Scientist: The target is ribosomal protein L23a from Boreoeutheria: MKKIEDNNTLVFIVDVKANKHQIKQTVKKLYDIDVAKVNTLIRPDGEKKAYVQLAPDYDALDVANKIGII

The starting antibody Fv, with heavy (HC) and light (LC) chains each numbered sequentially: VH: QVQLVQSGGEVKKPGASVKVSCKASGYDLLDYITSWVRQAPGQGLEWMGWILALFRKTNYEQKFQGRVTMTTDTSTGTAYMELRSLTSDDTAVYYCARSDPMFVDGNLVTYMDVWGQGTTVTVSS VL: DIQLTQSPDSLAVSLGERATINCKSSQSLFLSSRNRNLLAWYQQKPGQPPKLLIYWASTRASGVPDRFSGSGSGTDFTLTISSLQAEDVAVYYCQQYYSSPLTFGGGTKVDIK

Computed backbone of the complex, before any changes:
């Protein structure tokens, strides 16, 4: 996890071939959480960013603190 | 059918490098962790590290830090492990293995549910 | 680092009899947040890669015969083969995945008496 954004969202740098479904399922497995939606974009430097919005029952800051990756 | 097929055995001289390939079939490397484990002749299993292709993140066991590089080519479904500055102590069978991602107390740890057939690397002068 | 000590180093068991393999961890492998013991067992037959038998200390992997069972909690774990078959001749390894680095026990060789 790279940073926390507004709207209950975690931001990751991912492989450019990764699609939204793969990102969603892996984040759910990896952190044992529910994901509401995933949006992606490719930066000018060629890196792909994933914006992973957590389900309402989860708080992005609490999740990051609980799993110890801040 | 889920399987991992590794490159063939190699004989190397001390000081050389070896790069072992591990082709995944029946699944996407992006969905899993690829771990590397070695086994010296007549010895037990030794974990070397893992790579999580999705986040392009690696974790190496301390004794290999600086000598090992683990990579993936997600377009071909192939994982690679390169070990540099070989010595006779590196003579072993090298395995790749698939793991489900699991995060525990700030660390990515897991068990290995599918294994490659192994690649024998012999380091001799 | 978490050390795993397996006992015995080897054992010989008659066909159809029970084989019991122990694995002791230098620290607890119980993770309360997941309510799981983070221990796996592998079988390695001569000339073959390891094969996953058990994960979460007691959950049998798919396709593994029900004569294989895992038990224990915390620091003490057991792999039991209730009725040894000829194809069970192998070395068995426990592995912890509670913390990095991932570590294996030294192995237990099981032979037919």
């Amino acid at each position: 996890m790279k940073k926390i954004e507004d709207n209950n969202t975690l931001v990751f740098i991912v492989d450019v071939k990764a699609n939204k479904h793969q990102i969603k399922q892996t984040v759910k497995k990896l952190y044992d959480i529910d994901v509401a939606k995933v949006n992606t974009l490719i930066r000018p430097d060629g890196e792909k960013k994933a914006y992973v919005q957590l389900a309402p029952d989860y708080d992005a800051l609490d999740v990051a603190n609980k799993i110890g990756i801040i | 059918q889920v399987q991992l097929v590794q490159s063939g055995g190699e004989v190397k001289k001390p000081g050389a490098s070896v790069k072992v390939s591990c082709k995944a079939s029946g699944y996407d490397l992006l969905d899993y962790i690829t771990s590397w484990v070695r086994q010296a002749p007549g010895q037990g299993l030794e974990w070397m590290g893992w790579i999580l292709a999705l986040f392009r993140k690696t974790n190496y066991e301390q004794k290999f830090q600086g000598r090992v590089t683990m990579t993936t080519d997600t377009s071909t479904g192939t994982a690679y492990m390169e070990l540099r500055s070989l010595t006779s102590d590196d003579t072993a069978v090298y395995y790749c293995a698939r793991s489900d991602p699991m995060f525990v107390d700030g660390n990515l740890v897991t068990y290995m549910d599918v294994w490659g057939q192994g690649t024998t690397v012999t380091v001799s002068s | 680092d978490i050390q795993l000590t397996q006992s015995p180093d080897s054992l010989a068991v008659s066909l159809g009899e029970r084989a019991t393999i122990n694995c002791k961890s230098s620290q607890s492998l119980f993770l309360s947040s997941r309510n799981r013991n983070l221990l796996a067992w592998y079988q390695q037959k001569p000339g073959q890669p390891p094969k996953l038998l058990i994960y979460w200390a007691s959950t049998r992997a798919s396709g593994v015969p029900d004569r294989f069972s895992g038990s224990g909690s915390g620091t003490d774990f057991t792999l039991t083969i209730s009725s040894l078959q000829a194809e069970d001749v192998a070395v068995y390894y426990c592995q912890q995945y509670y913390s990095s680095p991932l570590t294996f026990g030294g192995g237990t060789k099981v032979d037919i008496k």

Colleague: Every structure and binding outcome here is computed, not measured.

Scientist: The first variant is HC F103I, in CDR-H3. Phe103 rests against target Leu30, Tyr31 and Ile67, and shares a backbone hydrogen bond with that leucine. Does the replacement compromise recognition?

Colleague: No, predicted recognition is about the same, so the starting sequence remains the working design. Isoleucine keeps the bond and the packing with target Leu30 but loses Tyr31 and Ile67. Meanwhile HC Trp50 picks up target Ile70 and HC Leu54 picks up Ala18, which may compensate.

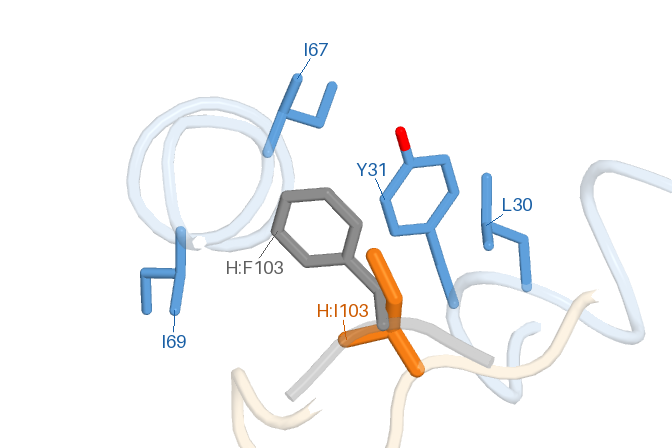
HC F103I beside target Leu30, Tyr31, Ile67 and Ile69, with the old side chain gray, the new one orange and target residues blue. Dashes in these pictures mark polar contacts in a single prediction; a bond that most other predictions lack is treated as absent in the text.

Scientist: In CDR-H2, HC Leu54 lies against the target helix at Ile23 and Thr26, with a backbone hydrogen bond to Asp15. What is the expected effect of L54K?

Colleague: Little effect on binding is expected, and we keep leucine. The modelled pose changes, though: lysine hydrogen-bonds to the backbone of target Asp6 and Thr9 and leans on Asn7. The tie therefore doesn't show that the original site accepts a charge.

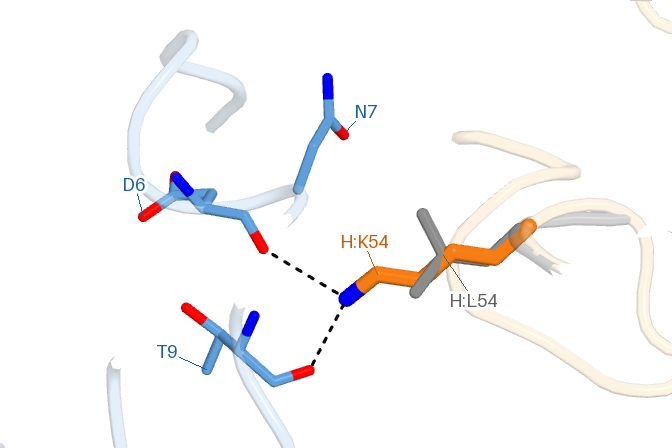
HC L54K with target Asp6, Asn7 and Thr9, the old binder overlaid on the new pose.

Scientist: HC Met102, in CDR-H3, only grazes target Leu30. Does M102V favour or disfavour binding?

Colleague: Neither, in the prediction, so methionine stays. Valine makes no lasting contact, and neighbouring HC Phe103 loses its backbone bond to target Leu30, apparently at little cost.

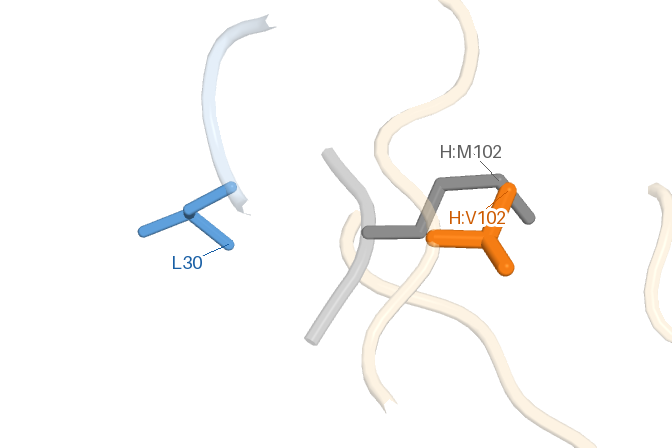
HC M102V near target Leu30.

Scientist: Next come HC D31T and A53N together. Asp31, in CDR-H1, brushes target Gln22, Thr26 and Lys29, while Ala53, in CDR-H2, brushes Asp15. Better, worse or a tie?

Colleague: A predicted tie, and neither is kept. Threonine settles against target Gln22, and asparagine still hardly reaches Asp15. HC Leu30 loses contact with target Lys17, and framework HC Thr74 loses its hydrogen bond to Asp15. Gains and losses may cancel, but the two replacements can't be judged separately.

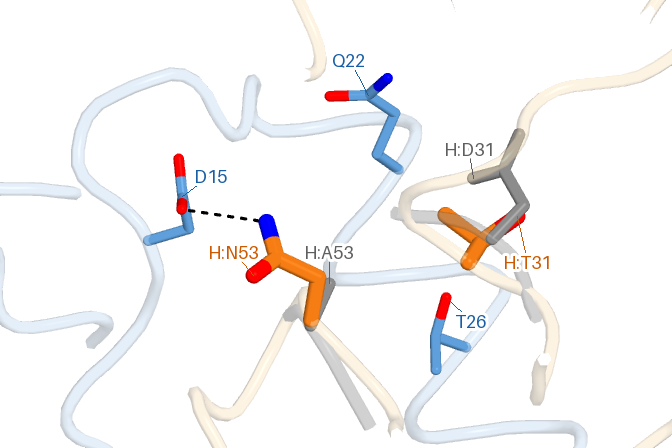
HC D31T and A53N with target Asp15, Gln22 and Thr26.

Scientist: HC Phe55, in CDR-H2, contacts Phe12 and Val14 on a target strand and Leu30 on the helix. Does F55V compromise recognition?

Colleague: Yes, predicted recognition is compromised, and phenylalanine stays. The variant has no reliable placement, so I can't describe new contacts. Valine is hydrophobic too, but probably too short to span strand and helix as the ring does.

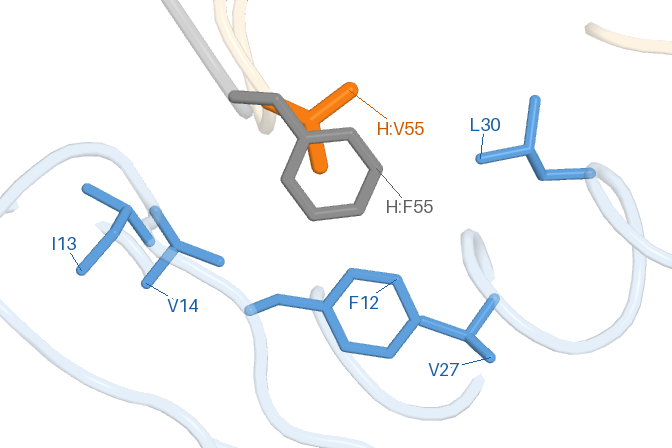
HC F55V with target Phe12, Ile13, Val14, Val27 and Leu30.

Scientist: Now HC P101L with V104T, both in CDR-H3. Pro101 sits against target Lys29, and Val104 has no persistent contact. What should we expect?

Colleague: The pair is expected to enhance binding, and both enter the working design. Leu101 reaches target Thr26 as well as Lys29, while Thr104 still makes no lasting contact. HC Asp31 gains a hydrogen bond to target Gln22 and HC Leu54 adds Val14 and Ala18, although HC Phe103 loses its backbone bond. Leucine may cover more of the helix, and removing proline may let the loop adjust, but neither replacement is tested alone.

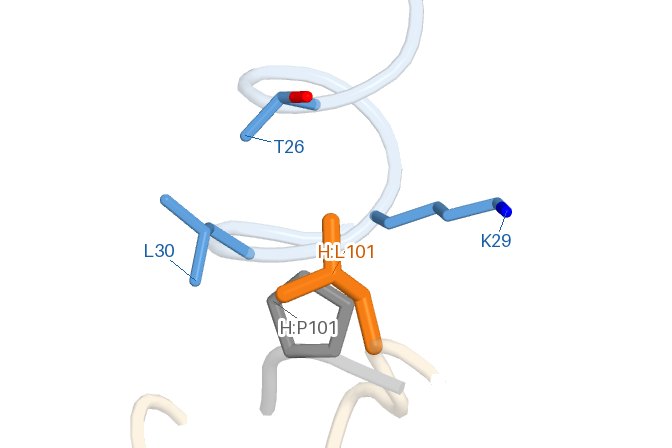
HC P101L with target Thr26, Lys29 and Leu30.

Scientist: HC Leu54 now touches target Val14, Ala18, Gln22, Ile23 and Thr26, and retains its backbone bond to Asp15. Does L54I favour or disfavour binding?

Colleague: It favours binding in the prediction and is carried forward. Isoleucine holds the bond and all those contacts except Val14. Branching nearer the backbone might fit this niche better while staying hydrophobic, but the contacts alone don't explain the gain.

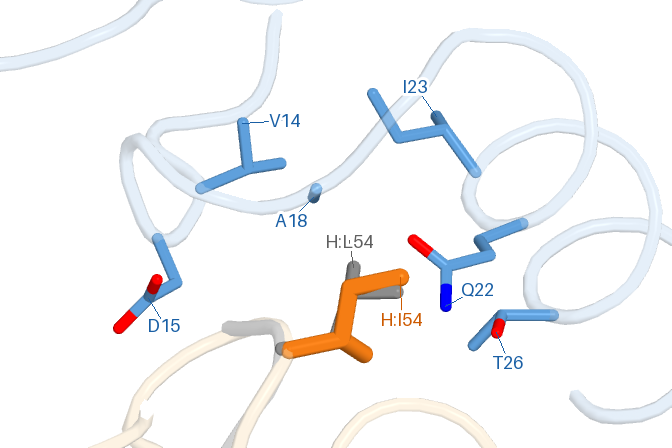
HC L54I with target Val14, Asp15, Ala18, Gln22, Ile23 and Thr26.

Scientist: In this working design, HC Met102 has no consistent contact with the target. Would you tag M102L better, worse or a tie?

Colleague: A tie, as computed, so methionine remains. Leucine merely skims target Lys29. Together with the valine result, that suggests this side chain contributes little to the interface.

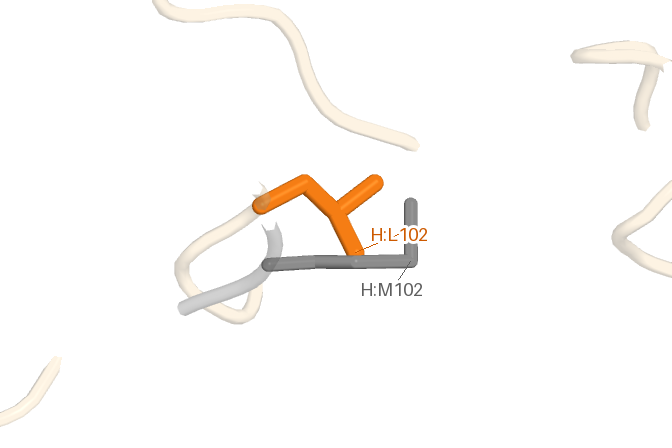
HC M102L, with no target residue close enough to draw.

Scientist: Take HC L30S with I54F. HC Leu30, in CDR-H1, nestles against target Asp15, Lys17, Ala18 and Gln22. Ile54 bonds to the Asp15 backbone and touches Ala18, Gln22, Ile23 and Thr26. Does the pair compromise recognition?

Colleague: Yes, predicted recognition falls sharply, and both are discarded. No dependable pose emerges. Serine removes much of a nonpolar side chain, while phenylalanine could crowd the isoleucine's niche. This variant can't tell us which matters.

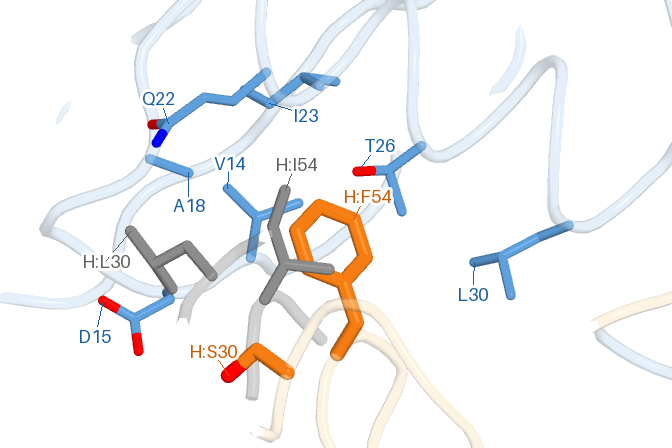
HC L30S and I54F with target Val14, Asp15, Ala18, Gln22, Ile23, Thr26 and Leu30.

Scientist: And HC L30A alone, changing that same leucine against target Asp15, Lys17, Ala18 and Gln22? What is the expected effect?

Colleague: It is expected to diminish binding greatly, so leucine stays. Again the model can't place the antibody with confidence. The target loop here is largely polar, but leucine can cover Ala18 and the carbon portions of its neighbours, which alanine probably cannot. Shortening this residue could also account for the previous result, leaving the effect of I54F unknown.

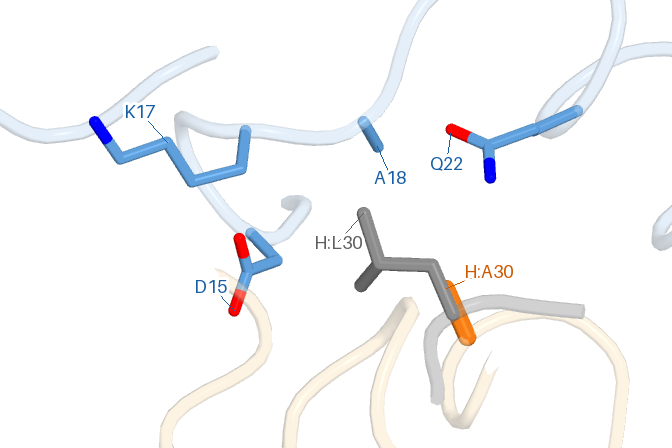
HC L30A with target Asp15, Lys17, Ala18 and Gln22.

Scientist: HC Phe55 currently lies among target Phe12, Val14, Thr26, Leu30 and Ile70. Does F55H favour or disfavour binding?

Colleague: It strongly disfavours predicted binding and isn't adopted. There is no trustworthy pose to inspect. Histidine offers a ring, but a smaller, polar one, likely a poor match for these greasy surroundings. Taken with valine, it suggests the site needs both size and hydrophobicity.

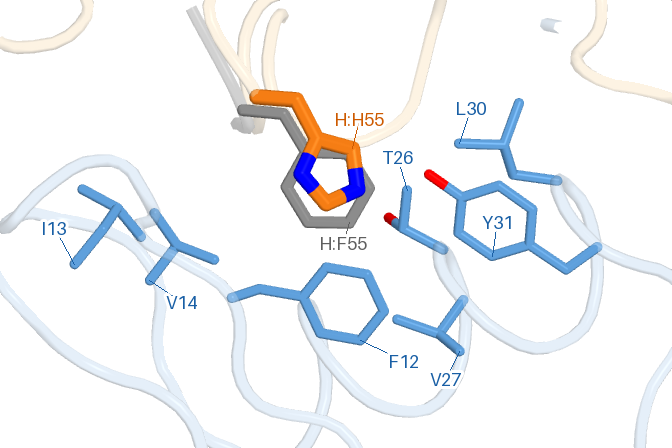
HC F55H with target Phe12, Ile13, Val14, Thr26, Val27, Leu30 and Tyr31.

Scientist: HC Leu52, also in CDR-H2, makes only glancing contact with target Leu30. Is L52Y better, worse or a tie?

Colleague: Much worse in the prediction, so we retain leucine. Tyrosine makes the same marginal contact, which doesn't explain the drop. Its bulk might disturb the loop that presents HC Ile54 and Phe55, but that is conjecture.

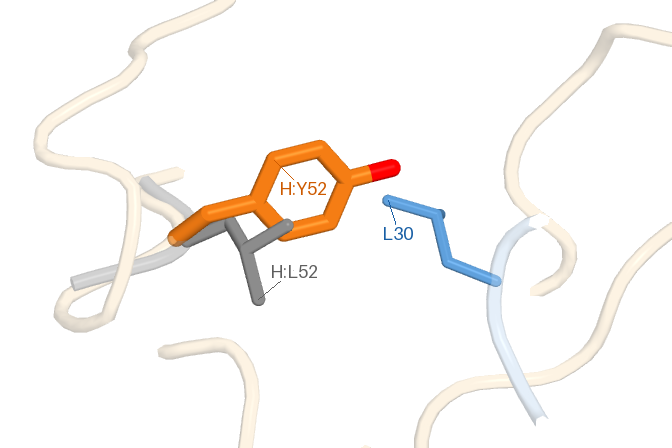
HC L52Y near target Leu30.

Scientist: HC Phe103 now rests on target Leu30, Tyr31 and Asp32. Does F103G compromise recognition?

Colleague: No, predicted recognition improves, and glycine joins the working design. It forms a backbone hydrogen bond with target Lys29. HC Leu101 gains contact with target Leu30, and HC Leu108 gains Ile69 and Ile70. Isoleucine made little difference here earlier, so the ring seems dispensable. Glycine's small size and flexibility may let CDR-H3 settle so that its leucines pack more fully.

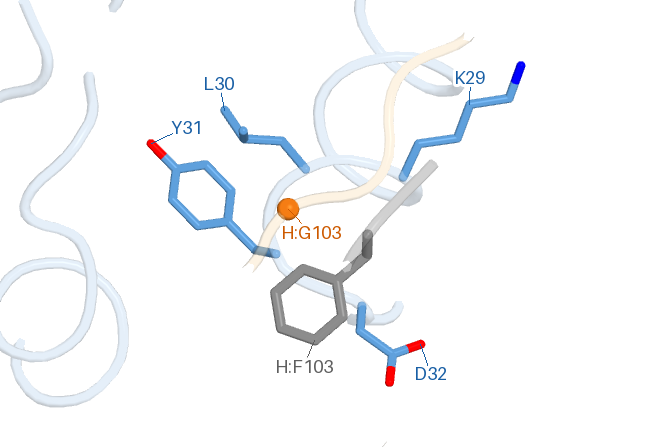
HC F103G with target Lys29, Leu30, Tyr31 and Asp32.

Scientist: HC Asp105, further along CDR-H3, has no stable contact with the target. What effect is expected from D105T?

Colleague: Essentially none on predicted binding, and aspartate stays. Threonine doesn't engage the target either, so the charge here probably matters little.

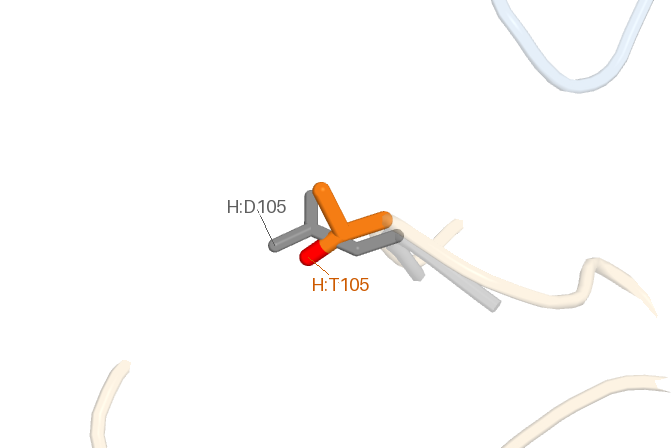
HC D105T, with no target residue near enough to show.

Scientist: HC Leu108, in the same loop, meets target Leu30, Ile69 and Ile70. Does L108F favour or disfavour binding?

Colleague: It does neither in the prediction, so leucine is kept. Phenylalanine holds target Leu30 and Ile70 but gives up Ile69. The patch seems to accept either hydrophobic side chain without rewarding extra bulk.

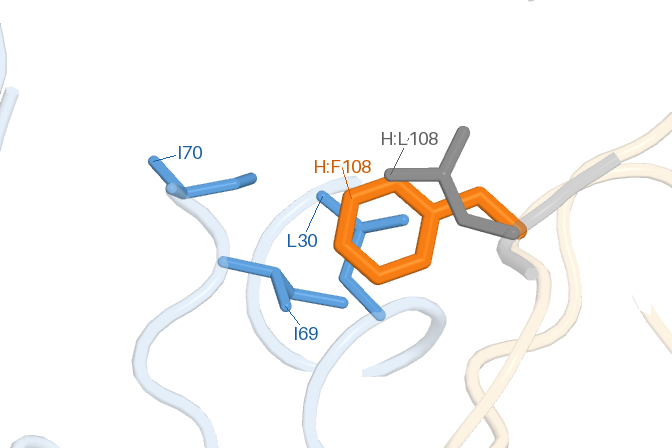
HC L108F with target Leu30, Ile69 and Ile70.

Scientist: Which design is best overall?

Colleague: The one carrying HC L54I, P101L, F103G and V104T, with the LC unchanged. Its modelled interface is confident, and it is predicted to bind far better than the start.

Its sequence is: VH: QVQLVQSGGEVKKPGASVKVSCKASGYDLLDYITSWVRQAPGQGLEWMGWILAIFRKTNYEQKFQGRVTMTTDTSTGTAYMELRSLTSDDTAVYYCARSDLMGTDGNLVTYMDVWGQGTTVTVSS VL: DIQLTQSPDSLAVSLGERATINCKSSQSLFLSSRNRNLLAWYQQKPGQPPKLLIYWASTRASGVPDRFSGSGSGTDFTLTISSLQAEDVAVYYCQQYYSSPLTFGGGTKVDIK

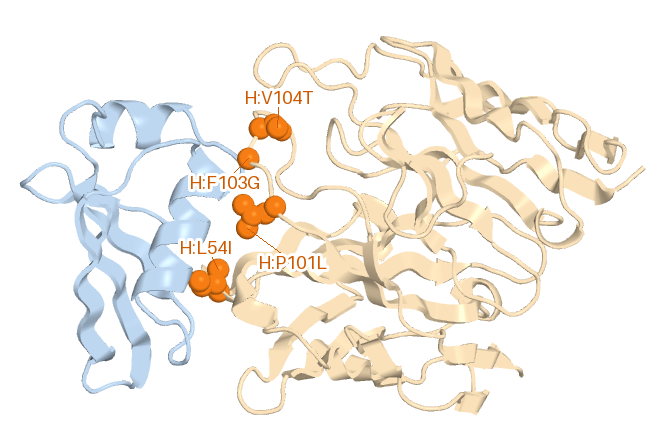
The final complex, with the target pale blue, the binder pale orange and side chains that differ from the start as orange spheres.

Scientist: So what does this target want from a binder?

Colleague: The predictions favour hydrophobic HC side chains fitted to its helix and the adjoining strand and loops. That means a large nonpolar ring at HC 55 against target Phe12, Val14, Thr26 and Ile70, leucine at HC 30 against the Asp15 to Ala18 loop, and isoleucine at HC 54 against Ile23 and Thr26. In CDR-H3, they favour glycine at 103, with leucines at 101 and 108 covering target Leu30. Phenylalanine serves about equally at 108.

Polar contacts surround this core, though their individual worth isn't isolated. HC Asp28 and Asp31 hydrogen-bond to target Gln22, HC Thr74 and the Ile54 backbone to target Asp15, and the HC Gly103 backbone to target Lys29, which also forms a salt bridge with HC Asp100.

The predictions argue against shrinking HC Leu30, putting a smaller or polar residue at HC 55, or placing tyrosine at HC 52. Lysine at HC 54 shifts the pose without benefit, and the replacements tried at HC 102 and 105 gain nothing.